# Nanobody substitutions against an Immunity protein 35 domain-containing protein

The target is an Immunity protein 35 domain-containing protein from Streptomycetaceae, or possibly one domain of it.

Target sequence: MDQDMIVLARVRLLGANRRVVRGAEGLWIYRLLAQVEPEVYGSKLAYVLVEVSASPLVRELPERRLALLDEAVEVAKALDMSNPYREKVLARALTARQRELEGRPAQPLTPGTPRS

Starting nanobody, numbered sequentially along the chain: EVQLVESGGGLVQPGGSLRLSCAASGFTVSSSRMYWVRQAPGKGLEWVSEIPPGSSSGKYPQSVRGRFTISRDNAKNTLYLQMNSLRPEDTAVYYCAKGAEPDKDPSSDDNGAVRGQGTLVTVSS

In silico complex, binder last:
Amino acid sequence: MDQDMIVLARVRLLGANRRVVRGAEGLWIYRLLAQVEPEVYGSKLAYVLVEVSASPLVRELPERRLALLDEAVEVAKALDMSNPYREKVLARALTARQRELEGRPAQPLTPGTPRS
Amino acid sequence: EVQLVESGGGLVQPGGSLRLSCAASGFTVSSSRMYWVRQAPGKGLEWVSEIPPGSSSGKYPQSVRGRFTISRDNAKNTLYLQMNSLRPEDTAVYYCAKGAEPDKDPSSDDNGAVRGQGTLVTVSS
Repeated sequence: MDQDMIVLARVRLLGANRRVVRGAEGLWIYRLLAQVEPEVYGSKLAYVLVEVSASPLVRELPERRLALLDEAVEVAKALDMSNPYREKVLARALTARQRELEGRPAQPLTPGTPRS
Repeated sequence: EVQLVESGGGLVQPGGSLRLSCAASGFTVSSSRMYWVRQAPGKGLEWVSEIPPGSSSGKYPQSVRGRFTISRDNAKNTLYLQMNSLRPEDTAVYYCAKGAEPDKDPSSDDNGAVRGQGTLVTVSS
């Protein structure tokens, strides 16, 4: 991980001065910081991932939505059992992921598509 | 309420030294990730030091490594920045800052980061 990018992410949080950074900017910030401090930023990362998956940024992109939700589940599962928000963010991510899977259209049969 | 009050700034010649202090209240410095950041005239905010919770050793960008030392006195709930071999490019308002807390509700609009009002350091001959 590039140390200069970690520093930039931290400075952006300090510049926000108590405000939460959300959306795409929040996503890159919390991804970077959760890599080095998962117990400090992982619960926020899991939350923001689910929030972005429901945003206009990915409304027409079901594979991107599912990838974001898969990431949210994995980030939440990786939190220590003592993290006070682990169960909240894990349950939210699992619920959102299940809703996405139930709405995902079936893949059409095409040449080269694996059967079953 | 969380408050941070910086002091120790002033005018110093190049090559000189200053020690900045940051008196903290409303939270425990030893349990928080603490920072010194600075803002030079006409520029954005620049990180100059970080000390993780529970740590006695700090982290520094290349621009100040070897010259600046962050420390804390947990009994006084106070953060320090020792600045040596000062250069004109170190001229800035210096802020003490507290990072986001790990136990903040992720659905909250409050990220928990706080900085003080700052103390001016001027390095000039």

All structures and outcomes here are computed rather than measured, and real binding may differ.

## Candidate 1

Problem: In the binder's CDR3 loop, Ser107 rests against target Tyr47 and hydrogen-bonds to Lys88, while binder Val114 touches target Arg18. What do S107Y and V114I do together?

Solution: The pair is predicted to be tolerated, and the starting design remains the reference. Tyr107 lies against target Tyr47 and Lys88 without the hydrogen bond, and Ile114 has no lasting contact.

The binder also shifts. Its Tyr35, Glu50 and Lys104 reach target Val11, Val7 and Glu39, respectively, but its Asp103 and Asp105 lose their backbone hydrogen bonds to target Tyr85, and Asp105 loses its salt bridge to target Lys88. New packing and lost polar contacts may roughly cancel.

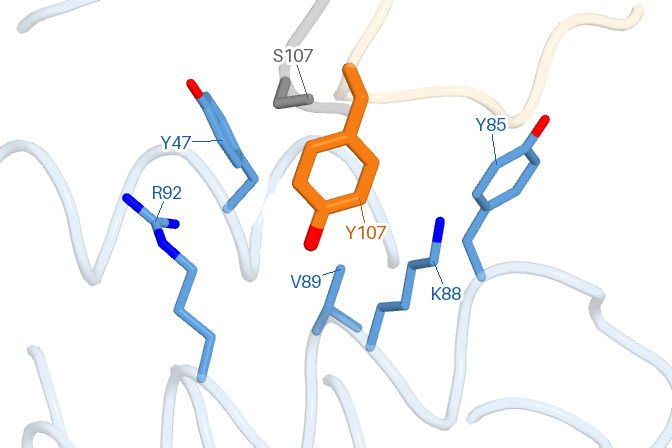
S107Y, with the old side chain in gray, the new one in orange, and target residues including Tyr47, Tyr85 and Lys88 in blue. The close-ups each come from a single predicted structure, whose polar contacts are dashed; some don't hold up in repeat predictions, and the text doesn't count them.

## Candidate 2

Problem: Binder Asn111 lies along the target loop of Arg18, Arg19 and Val20. It pairs backbone to backbone with Arg18 and hydrogen-bonds to the backbone of Arg19. How does N111V fare?

Solution: The calculation disfavors it, so the reference stays. The candidate cannot be placed reliably on the target, which leaves its contacts unknown. Valine lacks the amide that lets asparagine bond to a loop's exposed backbone, a plausible reason for the setback.

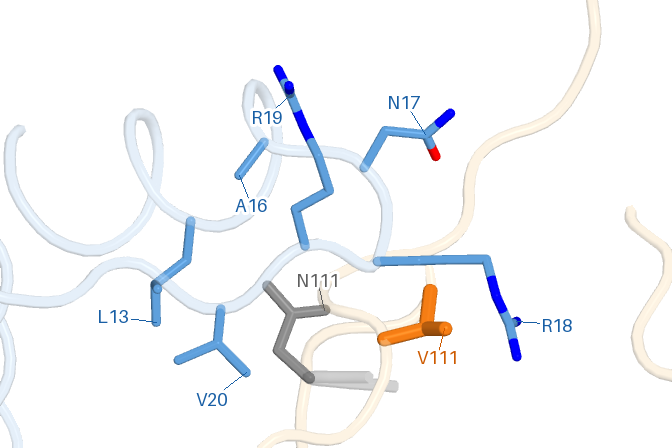
N111V overlaid on the reference pose, beside target Leu13, Arg18, Arg19 and Val20.

## Candidate 3

Problem: Binder Asp105 sits against target Tyr85, makes a backbone hydrogen bond to it, and forms a salt bridge with target Lys88. What follows from D105W?

Solution: The substitution is predicted to weaken binding and is dropped. No trustworthy arrangement of the complex emerges. Tryptophan removes the negative charge facing Lys88, and its bulk may also be hard to accommodate.

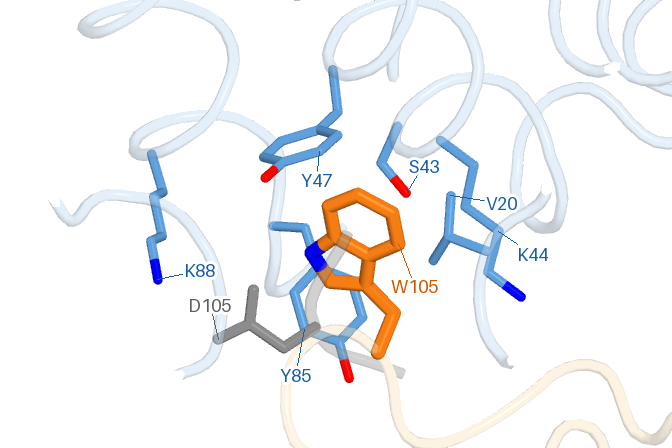
D105W with target residues including Lys44, Tyr47, Tyr85 and Lys88.

## Candidate 4

Problem: In CDR3, Ala97 touches target Leu14, Asp105 engages target Tyr85 and Lys88, and Gly112 only grazes target Arg18. What happens with A97Y, D105Y and G112Q combined?

Solution: The combination is predicted to be severely damaging, and the reference is unchanged. The binding geometry is too uncertain to interpret. All three side chains grow and the charge at position 105 disappears, so crowding and a lost salt bridge are both possible, but no single substitution can be blamed.

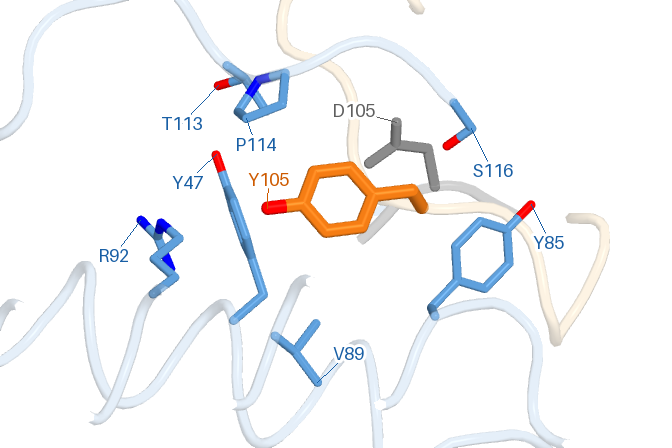
D105Y with target residues including Tyr47, Tyr85, Val89 and Arg92.

## Candidate 5

Problem: Binder Glu50, in CDR2, has no persistent contact with the target, whereas Asp105 touches target Tyr85 and pairs with Lys88. What is the effect of reversing both charges with E50R and D105R?

Solution: The modelled interface deteriorates, and neither substitution is kept. With no dependable model of the complex, the cause can only be inferred. Arg105 could be repelled by target Lys88, and added positive charge may generally suit this arginine- and lysine-rich site poorly.

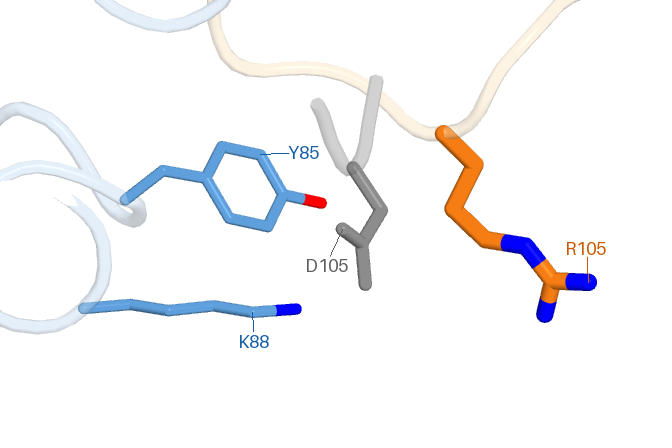
D105R superimposed on the reference pose, near target Tyr85 and Lys88.

## Candidate 6

Problem: Binder Asp109 shares a backbone-to-backbone hydrogen bond with target Val20 and a salt bridge with Arg22. What does lengthening its side chain through D109E do?

Solution: The calculation is essentially indifferent, and the reference keeps aspartate. Glu109 makes both of the same contacts. The flexible target arginine can probably accommodate an acid one carbon longer without gaining anything from it.

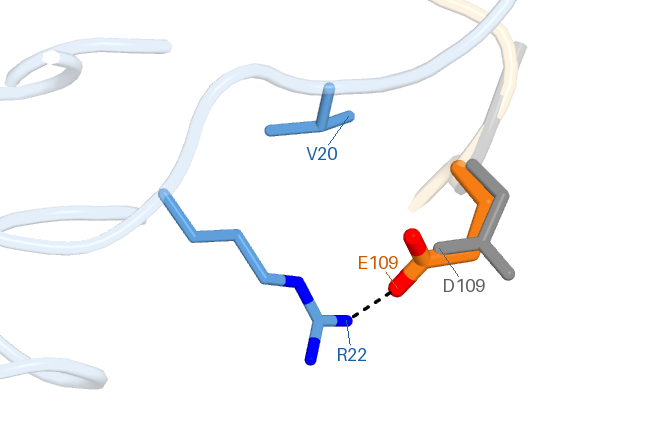
D109E beside target Val20 and Arg22.

## Candidate 7

Problem: Binder Pro106 nestles among target Ser43, Lys44, Tyr47, Tyr85 and Val89. Both it and binder Ser108 make backbone hydrogen bonds to Lys44. How do P106E and S108T affect the design?

Solution: They are predicted to weaken binding greatly and are discarded. No credible placement is found. Glutamate would put a charge into a partly aromatic pocket and remove the proline ring that constrains the loop. That seems the likelier cause, although threonine's extra methyl group could contribute.

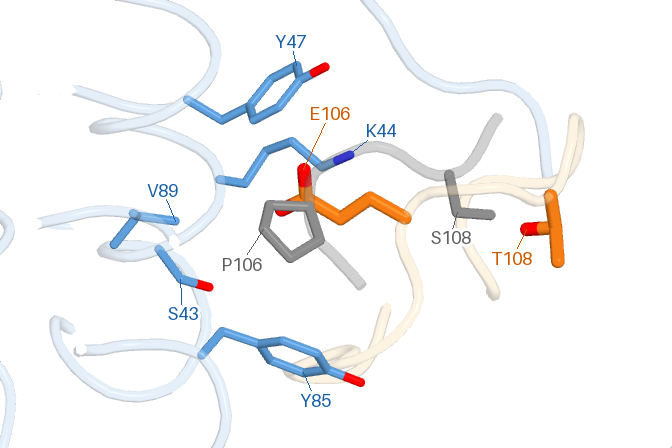
P106E and S108T laid over the reference pose, with target Ser43, Lys44, Tyr47, Tyr85 and Val89.

## Candidate 8

Problem: Binder Ala97 contacts target Leu14, Ser107 contacts target Tyr47 and Lys88, and Asp109 bonds to target Val20 and Arg22. What comes of A97L, S107N and D109N?

Solution: This set is disfavored by the calculation, so the starting design is still the reference. The new contacts cannot be read with confidence. Neutral Asn109 cannot form a salt bridge with Arg22, and the larger residues at 97 and 107 may fit poorly, but these effects cannot be separated.

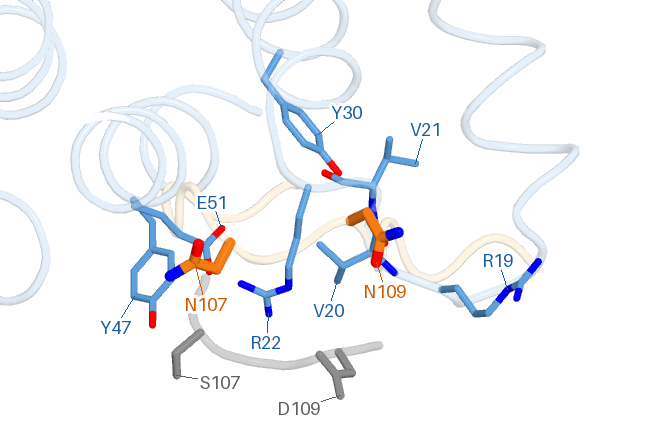
D109N and S107N overlaid on the reference pose, with target residues including Val20, Arg22 and Tyr47.

## Candidate 9

Problem: Binder Pro102 leans on target Val40, and binder Lys104 just brushes target Tyr85. What is the result of P102R with K104S?

Solution: The modelled interface improves, and this candidate becomes the reference. Arg102 hardly reaches Val40, but Ser104 hydrogen-bonds to target Lys44 through both backbone and side chain. Between them, binder Asp103 gains packing against target Val40, a hydrogen bond to Ser43 and a salt bridge with Lys44. It gives up its backbone hydrogen bond to target Tyr85, and binder Asp109 loses its backbone pairing with target Val20.

The benefit probably comes from the new polar network around Lys44, which either substitution could help to form.

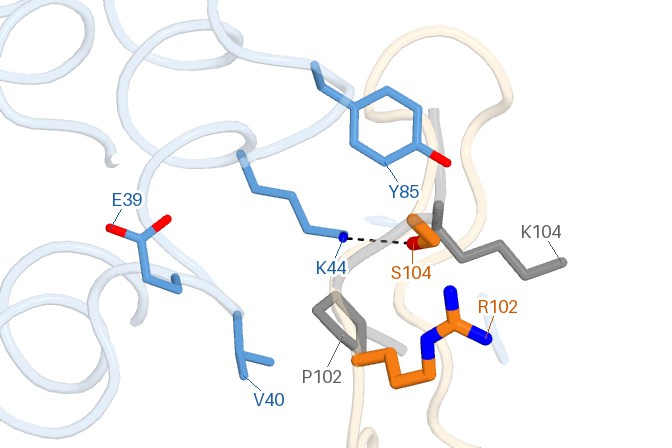
K104S and P102R with target Glu39, Val40, Lys44 and Tyr85.

## Candidate 10

Problem: Binder Ser57, in CDR2, has no stable partner on the target, while Ser107 touches target Tyr47 and hydrogen-bonds to Lys88. How do S57T and S107D compare with the new reference?

Solution: Predicted binding is about the same, and neither is carried forward. Thr57 remains unengaged, while Asp107 hydrogen-bonds to Tyr47 and forms a salt bridge with Lys88. Because binder Asp105 pairs with that lysine in the reference, a second acid may add little.

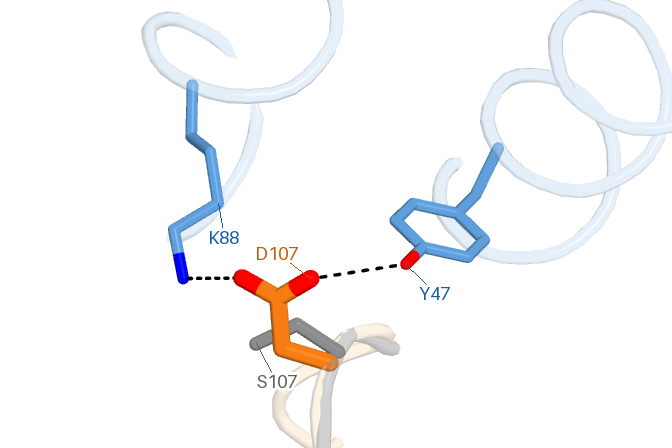
S107D next to target Tyr47 and Lys88.

## Candidate 11

Problem: In the reference, binder Asp105 lies against target Tyr85 and keeps its salt bridge to Lys88. What does the similarly sized threonine of D105T do?

Solution: The calculation strongly disfavors it, and aspartate stays. Thr105 still touches Tyr85 and makes a backbone hydrogen bond to it, but the salt bridge is gone. Binder Ser107 also loses its hydrogen bond to Lys88, and binder Asp109 and Asn111 lose theirs to the backbones of target Val20 and Leu13.

Since small threonine and large tryptophan each fare poorly alone, the missing negative charge is a better common explanation than size. The salt bridge may help to position the rest of the loop.

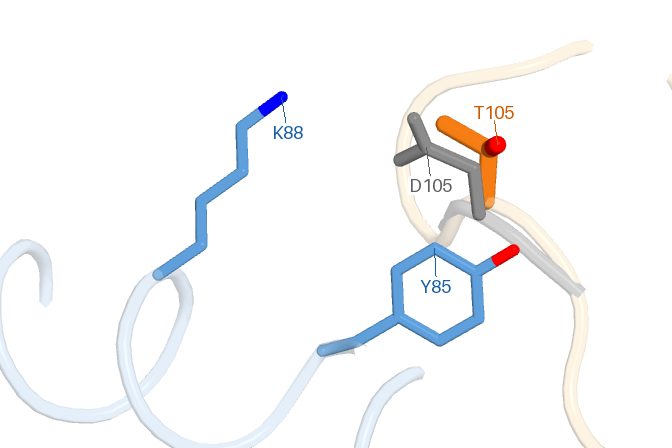
D105T beside target Tyr85 and Lys88.

## Candidate 12

Problem: Binder Glu101 makes only glancing contact with target Val40. What happens when E101S removes its charge?

Solution: The substitution is predicted to be tolerated, with no clear gain, so the reference stands. Ser101 is just as marginal a neighbour of Val40. Unlike Asp105, this acid has no salt bridge to the target, which probably explains why it is dispensable.

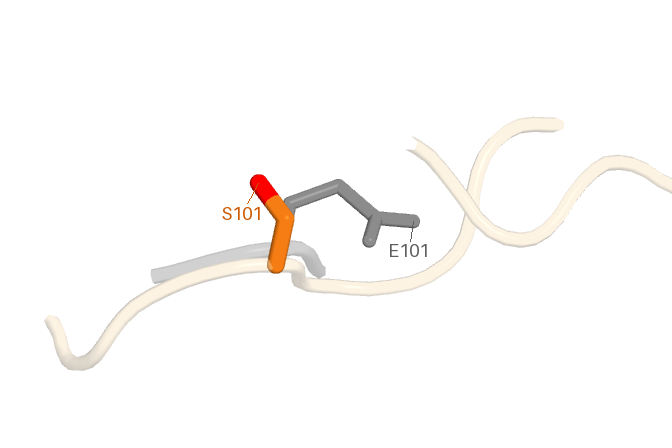
E101S, with no target residue near enough to be drawn.

## Candidate 13

Problem: Binder Ala100 sits at the edge of contact with target Val40 and Tyr41. How does the design respond to A100P?

Solution: Proline is predicted to strengthen binding and joins the reference. Its ring settles against both Val40 and Tyr41. The added nonpolar surface suits these side chains, and proline's restricted backbone may also steady CDR3 in its bound shape.

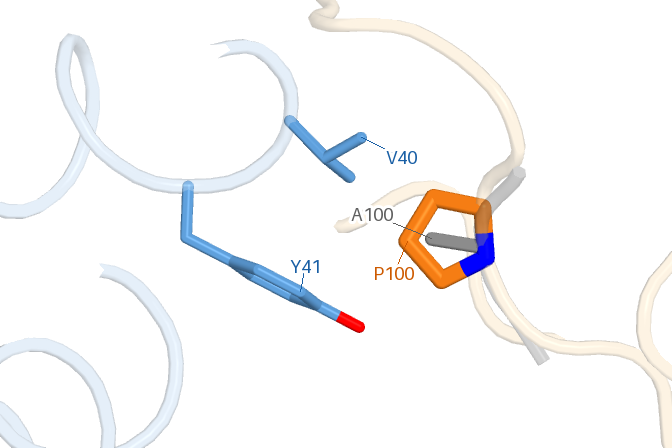
A100P with target Val40 and Tyr41.

## Candidate 14

Problem: Binder Ser104 hydrogen-bonds to target Lys44, and its neighbour Asp105 engages target Tyr85 and Lys88. What do S104Q and D105F bring?

Solution: The modelled interface deteriorates sharply, and the reference is retained. Gln104 and Phe105 merely skim Lys44 and Tyr85. Binder Asp103 loses its packing against Tyr85, and binder Asp109 loses contact with target Arg19 and its hydrogen bond to the Val20 backbone. A new salt bridge from binder Arg102 to target Glu39 does not compensate. Giving up bonds to both target lysines is the likely cost, though each substitution's share is unknown.

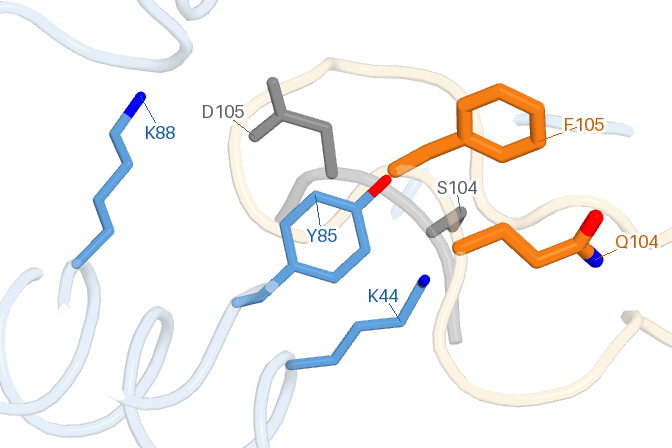
D105F and S104Q near target Lys44, Tyr85 and Lys88.

## Candidate 15

Problem: Binder Ser32 in CDR1, Ser57 in CDR2 and Gly99 in CDR3 all lack sustained contact with the target. What is the effect of S32A, S57T and G99L?

Solution: Together they are predicted to be advantageous, and all three enter the reference. Ala32 and Thr57 remain without steady partners, but Leu99 fits against target Arg10, Leu13 and Leu14. Binder Asn111 loses its packing against target Val20. Leucine covering a largely nonpolar helix face is the most plausible source of the gain, although it is not tested alone.

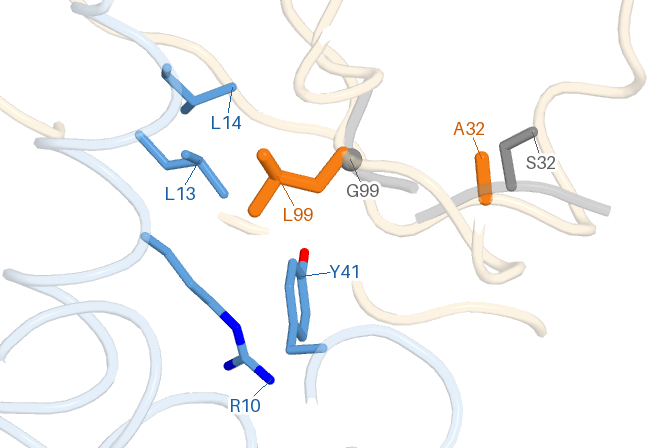
G99L and S32A, with target Arg10, Leu13, Leu14 and Tyr41.

## The resulting design

Candidate 15 is the best overall, carrying S32A, S57T, G99L, A100P, P102R and K104S. The calculation favors it over the start by a wide margin, although confidence in its predicted interface is only moderate.

Final sequence: EVQLVESGGGLVQPGGSLRLSCAASGFTVSSARMYWVRQAPGKGLEWVSEIPPGSSTGKYPQSVRGRFTISRDNAKNTLYLQMNSLRPEDTAVYYCAKLPERDSDPSSDDNGAVRGQGTLVTVSS

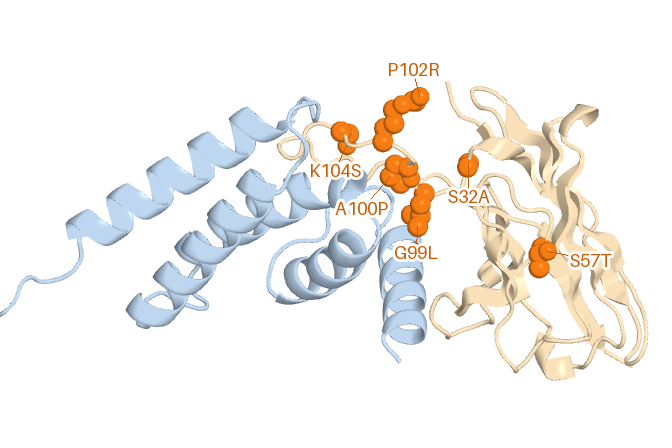
The whole final complex, with the target in pale blue, the binder in pale orange and the side chains that differ from the start as orange spheres.

## What does this target want from a binder?

The predictions favor an interface carried mainly by CDR3, with polar residues matched to the target's basic side chains. The clearest case is binder Asp105 opposite target Lys88. Binder Asp103 and Ser104 meet target Lys44, and either acid at position 109 serves target Arg22. The amide of binder Asn111 appears well suited to the backbone around target Arg19.

They also favor nonpolar side chains against the target's helices. Binder Leu99 covers target Leu13 and Leu14, Pro100 meets target Val40 and Tyr41, and Pro106 sits by target Tyr47 and Tyr85. Outside CDR3, binder Tyr35, Leu45 and Trp47 add packing along the target helix from Val7 to Leu14, though no candidate varies them.

Binder positions 57, 101, 107 and 114 appear more permissive, and extra contacts at 107 bring no clear predicted gain. The calculation argues against removing the charge at 105 or the amide at 111. On the weaker evidence of combined substitutions, it also disfavors a charge in place of Pro106, bulky residues at 97, and turning the acids at 50 and 105 into arginines.